# Residue Replacements in a Minibinder Against an Outer Membrane Beta-Barrel Protein

The target is the outer membrane protein beta-barrel domain-containing protein from Cellvibrionales.

Target sequence: MKNSLVIAVLILLSSATQAQQYSWNYMEIGYSDYGLGKGPTFSVASHLTGNLFARANLLRNQQKTSTKPINRHFSFYTVGFQYGLLYAEAGASQYDICWYACVDYSGNLAMAGLAGGSGKLKTKIGMGAQDIMDQRWSIFEVDASYAFSDNLGISLGIMDLDELGGKMTKFGLRLRW

Starting binder, a 64-residue minibinder: QISVSGFYSLQLLFLSSADDIFEERRKRREEGEKSLSEQFVEFLFKKYGEGEDVDDPRFKVRPN

Backbone model:
């Protein structure tokens, strides 16, 4: 119900304008909250050639405990393709957890979804999976960015890593070119 | 090409269709299924905290 009102307002504000493609040229420094822990994020995306782009997304999370903090590092490296407002990407993921000892994993990742917007506001919603520890884990990602200027903006997002890592909320400063 | 309002509508339909996936995950958590992160922490506590001789092939552990 309340989400429908917000939707109606956005539609009214953007009527008659053609949707624009999402910008895959940015660098972002941010902060994530995993529920149990939190920490900095770093993201970068760059157009390559034609409709191709490359993306890296690094999340560093620390959970405090009564003794020693638990450190979780998530790293995603992809190459993708955008056709109109559709995108798909595939690549590698890395996943490290350290407490009194560490475990390190790598695997494959693929995602697809809808990315675009108009004017200063661009949004991306995607779904996919990664193969880690001989299991397939779903991924869901929502991202909204707002440009203050041609080169500077903010972002807000959710990255849901299934039972592998849970749900993360992200906020960041985004530089564009 | 599609309008901005059409695009946002498609995104909201996409988001709406994911609700069933999130509800299924919530049910699994209510059934007591632990996340991988929780399982790893529990494993480390048993092996290094309590000194149990346990092993889990999913966790290829190295010293920190």

All structures and binding outcomes below are a structure prediction model's presumably reasonable guesses; none was measured.

## p.Phe14Ile/p.Ala18Trp

The p.Phe14Ile/p.Ala18Trp variant was predicted to outperform the working design, here the starting binder, and both replacements were carried forward. Both positions lie in the binder's first helix. Phe14 had packed on the target's Ile125, Gly126 and Met127, whereas Ile14 kept only Ile125. Ala18 had made slight contact with the target's Met127 and Phe140, and Trp18 packed firmly against both. Binder Tyr8 also gained side-chain hydrogen bonds to the backbone of target Ser118 and Leu121, while binder Arg25 lost a hydrogen bond to target Ser138. The larger aromatic surface at position 18 probably suited this hydrophobic patch, but the pair does not show how much either replacement contributed.

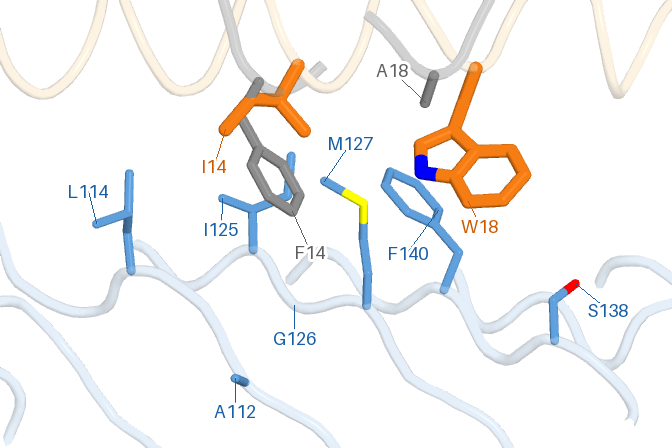
Close-up of p.Phe14Ile/p.Ala18Trp, with the old side chains in gray, the new ones in orange and target residues, including Leu114, Ile125, Met127 and Phe140, in blue. Each close-up shows one of several predicted models, with close polar atoms joined by dashes; a bond that most other predictions lack is treated as absent in the text.

## p.Arg62Phe

In the p.Arg62Phe variant, the modelled bond with the target was far weaker than in the working design, and Arg62 was retained. This residue sits in the binder's C-terminal loop. Arg62 had formed salt bridges with the target's Asp96 and Asp104, packed on Cys102 and Asp104, and shared a backbone-to-backbone hydrogen bond with Cys102. With Phe62, the model could not place the binder reliably, so no replacement contacts can be described. A likely reason for the large loss is that phenylalanine has no charge with which to pair with the two acidic residues.

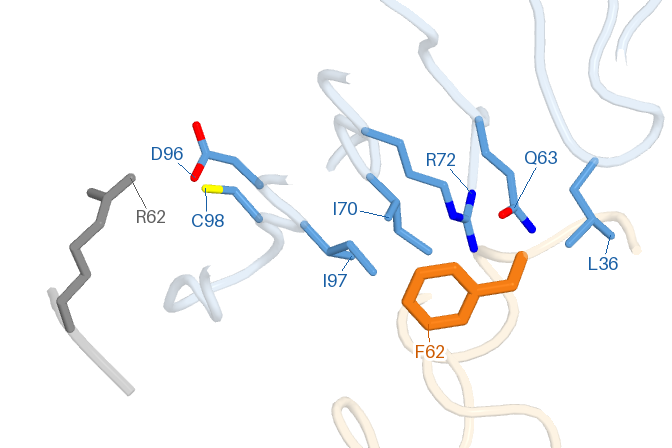
Close-up of p.Arg62Phe, with the variant laid onto the earlier design's pose and target residues including Ile70, Arg72, Asp96 and Ile97 drawn.

## p.Phe7Tyr

In the p.Phe7Tyr variant, the binder's predicted hold on the target was about unchanged, and the replacement was not carried forward. Residue 7 is near the start of the first helix. Phe7 packed on the target's Ala19, Leu85, Leu114, Ala115, Gly116 and Gly117. Tyr7 kept all of that packing and added hydrogen bonds to the backbone of Gly116 and Thr123, as well as one to the Thr123 side chain. The contacts do not explain why these additions brought no predicted gain.

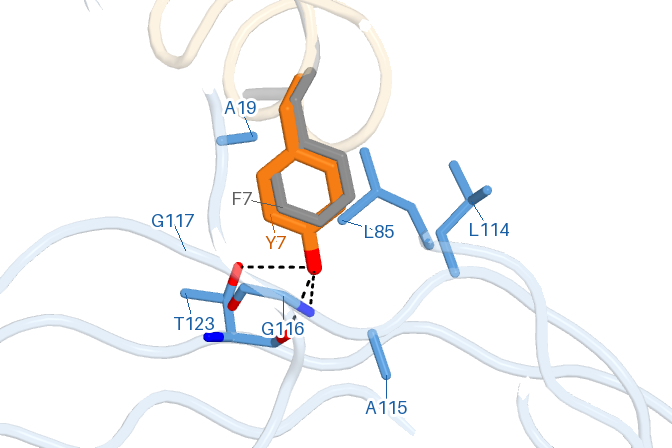
Close-up of p.Phe7Tyr, with target residues including Leu85, Leu114, Gly116 and Thr123 drawn.

## p.Phe40Val

The predicted interaction made by the p.Phe40Val variant gained strength over the working design, and Val40 was carried forward. Position 40 is in the binder's second helix. Both the old phenylalanine and the new valine packed on the target's Ile97 and Val103, so the smaller side chain kept the same hydrophobic partners. Elsewhere, binder Ile14 gained packing on target Leu114, and binder Ser37 gained a backbone-to-backbone hydrogen bond with target Glu163. Binder Tyr8 lost its hydrogen bond to the backbone of Ser118. Valine's hydrophobic character appears sufficient at this site, although the local contacts alone do not account for the improvement.

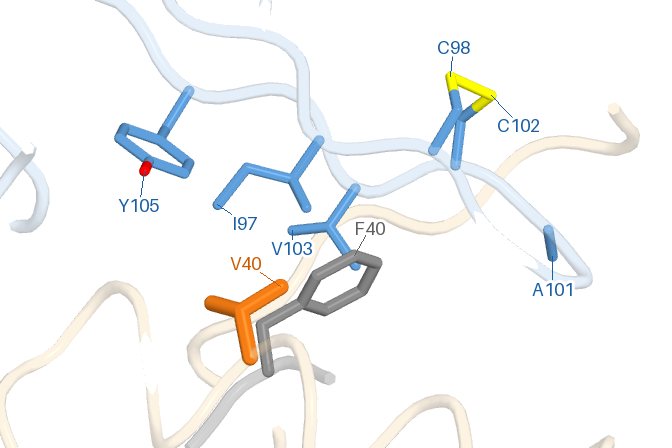
Close-up of p.Phe40Val, with target residues including Ile97, Ala101, Cys102 and Val103 drawn.

## p.Arg29His/p.Lys60Phe

The p.Arg29His/p.Lys60Phe variant was predicted to underperform the working design by a wide margin, and neither replacement was kept. Arg29, in the first helix, had formed a salt bridge with the target's Glu163; His29 packed on that residue and made a hydrogen bond to it instead. Lys60, in the C-terminal loop, had shared a backbone-to-backbone hydrogen bond with target Asp104, and Phe60 had no lasting contact with the target. The weakened charge pairing at position 29 and the lost loop contact at position 60 may both have mattered, but this variant cannot separate them.

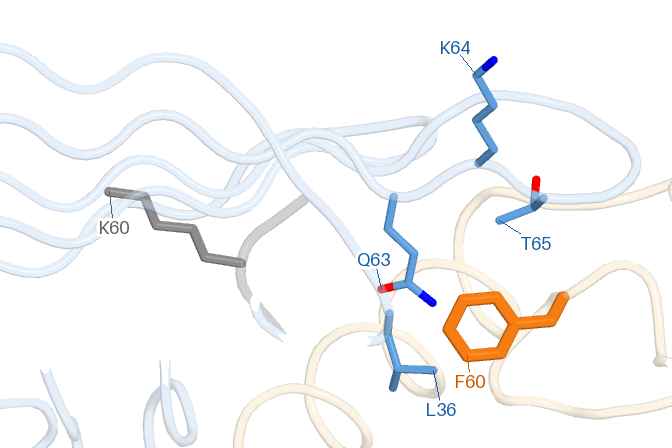
Close-up of p.Lys60Phe, with the old binder laid onto the new pose and the target's Leu36, Gln63, Lys64 and Thr65 drawn.

## p.Leu36Tyr/p.Val40Ala

In the p.Leu36Tyr/p.Val40Ala variant, the modelled bond with the target was about as strong as in the working design, which was left as it stood. Both positions are in the second helix. Leu36 and Tyr36 alike packed on the target's Met133, Trp137 and Glu163, and the binder's backbone at this position kept a hydrogen bond to Glu163. At position 40, valine had packed on target Ile97 and Val103, while alanine only brushed Ile97. The retained packing at position 36 may have offset the smaller side chain at position 40, but the two effects were not tested apart.

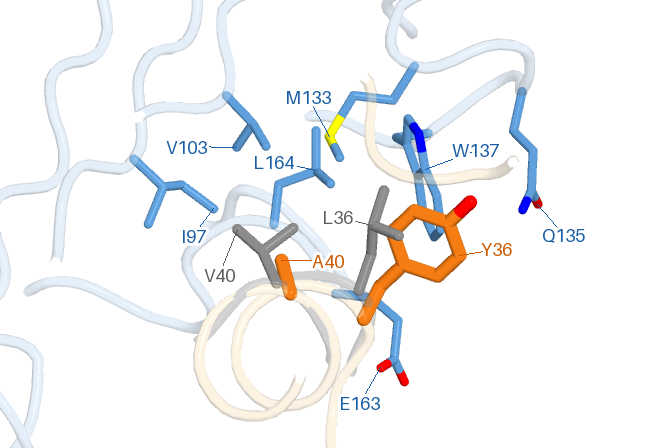
Close-up of p.Leu36Tyr/p.Val40Ala, with target residues including Ile97, Val103, Met133, Trp137 and Glu163 drawn.

## p.Gln11His/p.Phe22Tyr

In the p.Gln11His/p.Phe22Tyr variant, the binder's predicted hold on the target was stronger, and both replacements were carried forward. Both residues are in the first helix. Gln11 had packed on the target's Leu114 and Ile125, with hydrogen bonds to the backbone of Leu114 and Thr123 and to the Thr123 side chain. His11 gave up the bonds to the backbone, kept the one to the Thr123 side chain, and packed on Ile7 as well as Leu114 and Ile125. At position 22, the contact moved from target Phe140 to target Lys167. Histidine's ring, both polar and aromatic, plausibly suited the mixed surroundings at position 11, though the gain cannot be assigned to either replacement alone.

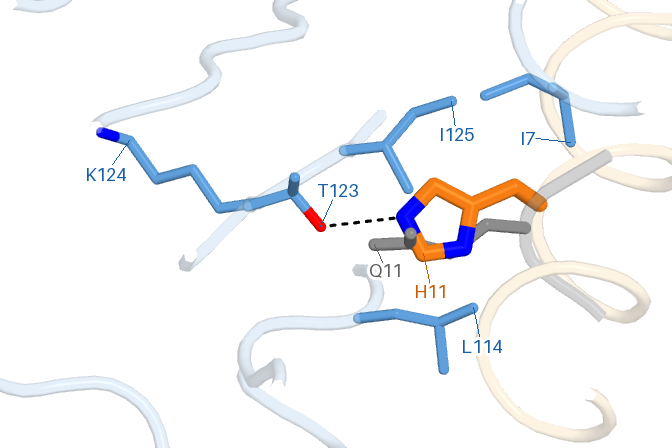
Close-up of p.Gln11His, with the target's Ile7, Leu114, Thr123, Lys124 and Ile125 drawn.

## p.Glu50Asp

The predicted interaction made by the p.Glu50Asp variant kept about the strength of the working design, and Glu50 stayed in place. Position 50 is in the second helix, and neither side chain had a lasting contact with the target. The replacement also preserved the negative charge, which fits the lack of a predicted effect. Nearby, packing on target Trp99 passed from binder Val41 to binder Leu44.

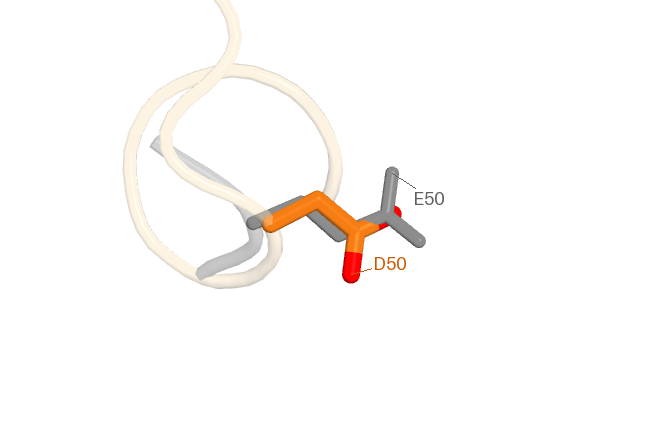
Close-up of p.Glu50Asp, where no target residue is close enough to be drawn.

## p.Ser5Ala

The p.Ser5Ala variant was predicted to match the working design closely, and Ser5 was retained. Residue 5 lies at the beginning of the first helix. Serine touched the target's Ile11, Ser14 and Ser15 only lightly, and alanine did the same. With so little contact at stake, removing the small polar group probably had little to disturb.

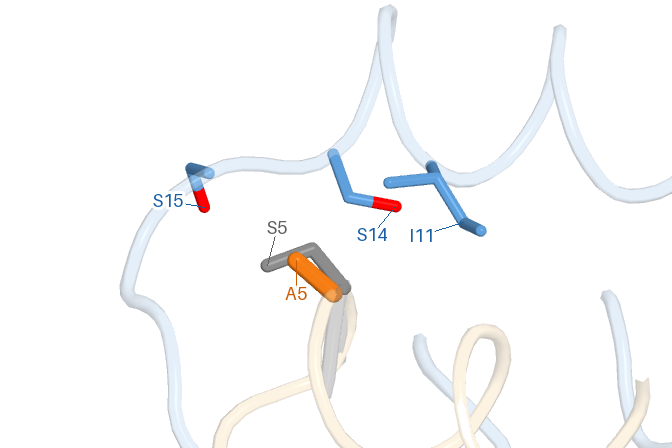
Close-up of p.Ser5Ala, with the target's Ile11, Ser14 and Ser15 drawn.

## p.Ser5Ala/p.Leu15Phe

In the p.Ser5Ala/p.Leu15Phe variant, the modelled bond with the target was about as strong as in the working design, and neither replacement was adopted. Ala5 packed on target Ser15, a little more firmly than Ser5 had. Farther along the same helix, Leu15 had packed on the target's Asn3, Ile7, Ile125 and Phe140, while Phe15 kept only Phe140. Phenylalanine remained hydrophobic, which may have helped preserve the predicted strength despite the narrower set of partners.

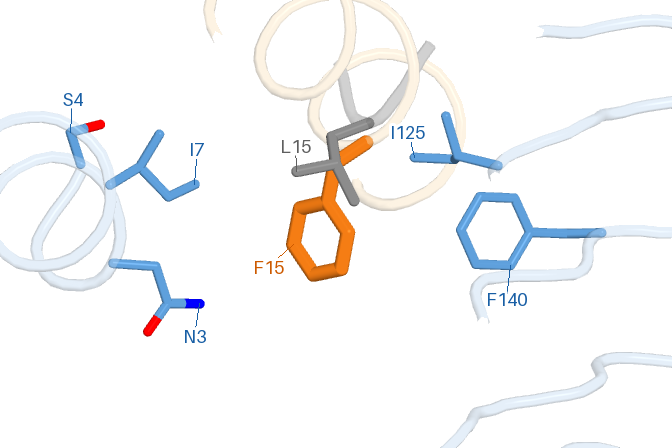
Close-up of p.Leu15Phe, with the target's Asn3, Ser4, Ile7, Ile125 and Phe140 drawn.

## p.Arg58Ile/p.Asn64His

In the p.Arg58Ile/p.Asn64His variant, the binder's predicted hold on the target was weaker, and the working design did not change. Both positions are in the C-terminal loop. Arg58 had only grazed the target's Met133, and Ile58 made similarly light contact with Tyr105 and Met133. Asn64 had packed on target Ala101 and Cys102, whereas His64 touched Tyr100, Ala101 and Cys102 only lightly. Binder Arg62 also lost its salt bridge with target Asp96. That lost charge pairing may have contributed, but the separate effects of the replacements remain unknown.

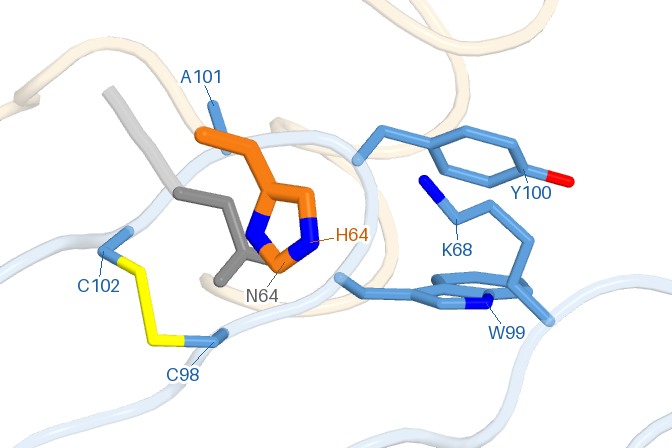
Close-up of p.Asn64His, with target residues including Trp99, Tyr100, Ala101 and Cys102 drawn.

## p.Leu15Phe

The predicted interaction made by the p.Leu15Phe variant kept about the strength of the working design, and Leu15 was retained. Tested alone, Phe15 packed on the target's Ile125 and Phe140 but lost Leu15's contacts with Asn3 and Ile7. Binder Leu10 gained packing on target Leu114, while binder Val4 lost packing on target Ser118. Either hydrophobic side chain therefore appears acceptable at position 15.

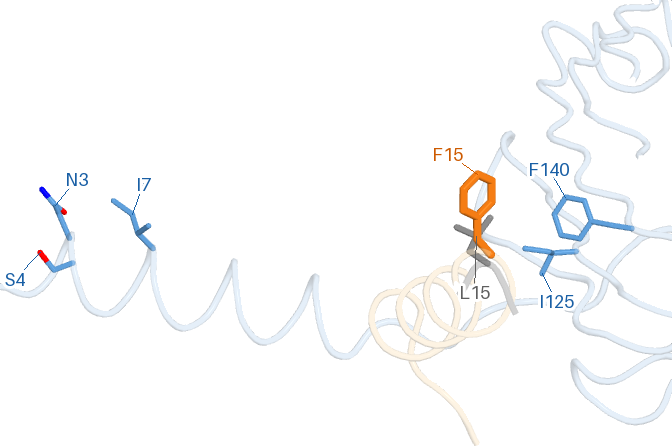
Close-up of p.Leu15Phe as a single replacement, with the target's Asn3, Ser4, Ile7, Ile125 and Phe140 drawn.

## p.Ser5Ala/p.Glu50Asp

The p.Ser5Ala/p.Glu50Asp variant was predicted to perform about as well as the working design, which remained unchanged. Ala5 kept the same light contact with the target's Ile11, Ser14 and Ser15, and residue 50 still had no lasting contact. Two small changes at sites with little or no contact would be expected to have little effect together.

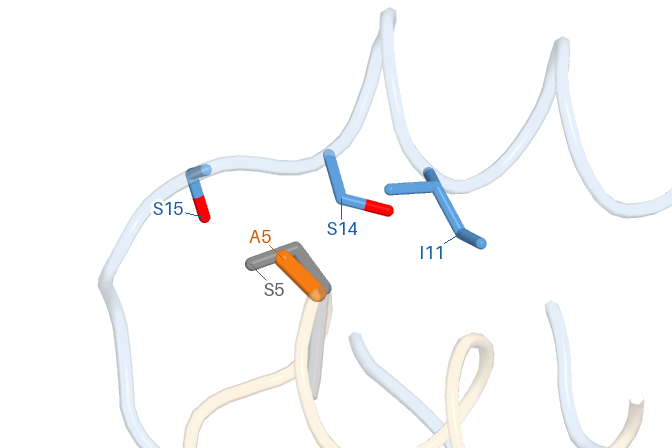
Close-up of p.Ser5Ala from the variant with p.Glu50Asp, with the target's Ile11, Ser14 and Ser15 drawn.

## p.Tyr22Phe/p.Arg29Lys

In the p.Tyr22Phe/p.Arg29Lys variant, the modelled bond with the target was weaker than in the working design, and both original residues were kept. Tyr22 had packed on target Lys167, while Phe22 packed on target Asp160 and Asp162. Arg29 had formed a salt bridge with target Glu163, but Lys29 made no lasting contact. A nonpolar ring beside two acidic residues and a lost salt bridge are both plausible causes, and the variant does not distinguish them.

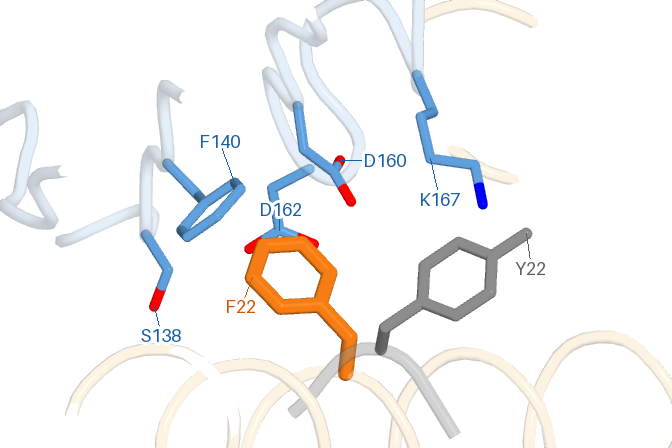
Close-up of p.Tyr22Phe, with the target's Ser138, Phe140, Asp160, Asp162 and Lys167 drawn.

## p.Trp18Ala

In the p.Trp18Ala variant, the binder's predicted hold on the target was weaker, and Trp18 was retained. Trp18 had packed on the target's Met127, Phe140, Asp160 and Lys167 and made a hydrogen bond to Asp160. Ala18 only skimmed Met127. Alanine is too small to replace the tryptophan's broad contact, which probably explains the loss. As a single replacement, this result supports a favorable role for Trp18 in the working design.

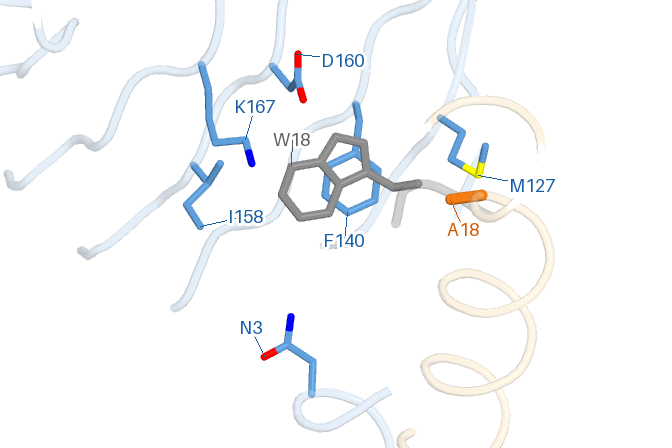
Close-up of p.Trp18Ala, with target residues including Met127, Phe140, Asp160 and Lys167 drawn.

## p.Ser5Ala/p.Glu42Asp

The predicted interaction made by the p.Ser5Ala/p.Glu42Asp variant kept about the strength of the working design, and neither replacement was carried forward. Ala5 again made only light contact with the target's Ile11, Ser14 and Ser15. Residue 42, in the second helix, had no lasting contact as either glutamate or aspartate. Its negative charge was also preserved, consistent with the absence of a clear predicted change.

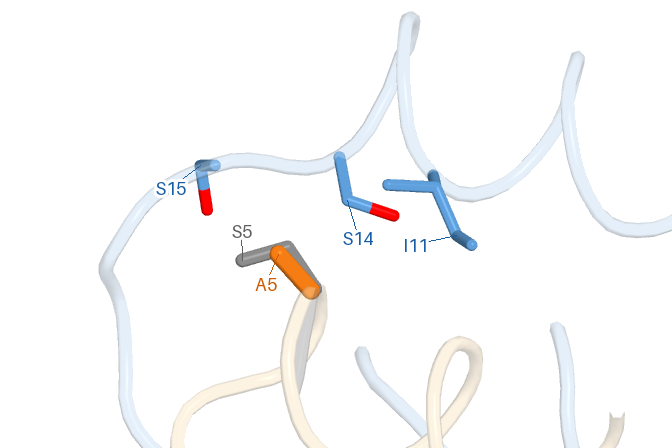
Close-up of p.Ser5Ala from the variant with p.Glu42Asp, with the target's Ile11, Ser14 and Ser15 drawn.

## Overall best design

The best design combined p.Gln11His, p.Phe14Ile, p.Ala18Trp, p.Phe22Tyr and p.Phe40Val. It was predicted to bind far better than the starting binder, and the model placed its interface with confidence.

Final binder: QISVSGFYSLHLLILSSWDDIYEERRKRREEGEKSLSEQVVEFLFKKYGEGEDVDDPRFKVRPN

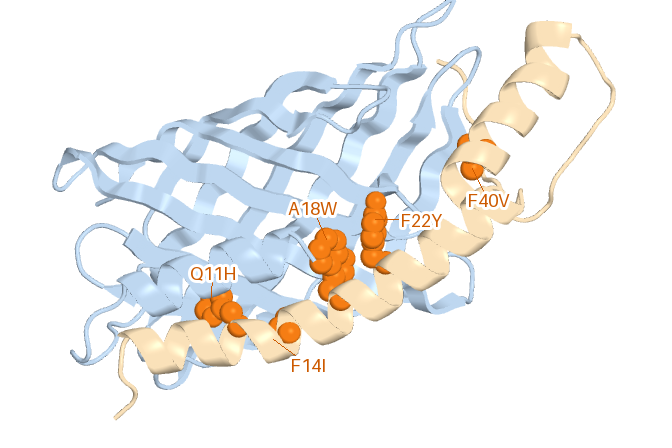
The whole final complex, with the target in pale blue, the binder in pale orange and the side chains that differ from the start shown as orange spheres.

## What this target wants from a binder

The predictions favor a first helix with a largely hydrophobic face. Phe7 or Tyr7 can fill the site around the target's Leu85, Leu114 and Gly116, and Leu15 or Phe15 can pack near Ile125 and Phe140. Trp18 has the clearest support, because shrinking it to alanine alone weakened predicted binding. Ile14, His11 and Tyr22 belong to the best design, but each arrived with another replacement, so their individual value remains uncertain.

In the second helix, position 40 favored valine over phenylalanine against the target's Ile97 and Val103. Alanine held its ground there only alongside Tyr36, so the minimum size needed is unsettled. Position 36 can probably carry leucine or tyrosine, with the same caution.

Charge matters at the edges. Arg62, facing the target's Asp96 and Asp104, should not be exchanged for a neutral aromatic residue. Arg29 is best kept opposite Glu163: histidine and lysine both appeared in weaker variants, though always with a second replacement. Arg25 also formed salt bridges, with Asp160 and Asp162, but was never varied. In the C-terminal loop, Lys60 and Asn64 are prudent to keep, although their effects were not isolated.

Positions 5, 42 and 50 offer little leverage through the conservative replacements tried. The predictions favor preserving broad hydrophobic contact and matched charges over small changes where the binder scarcely meets the target.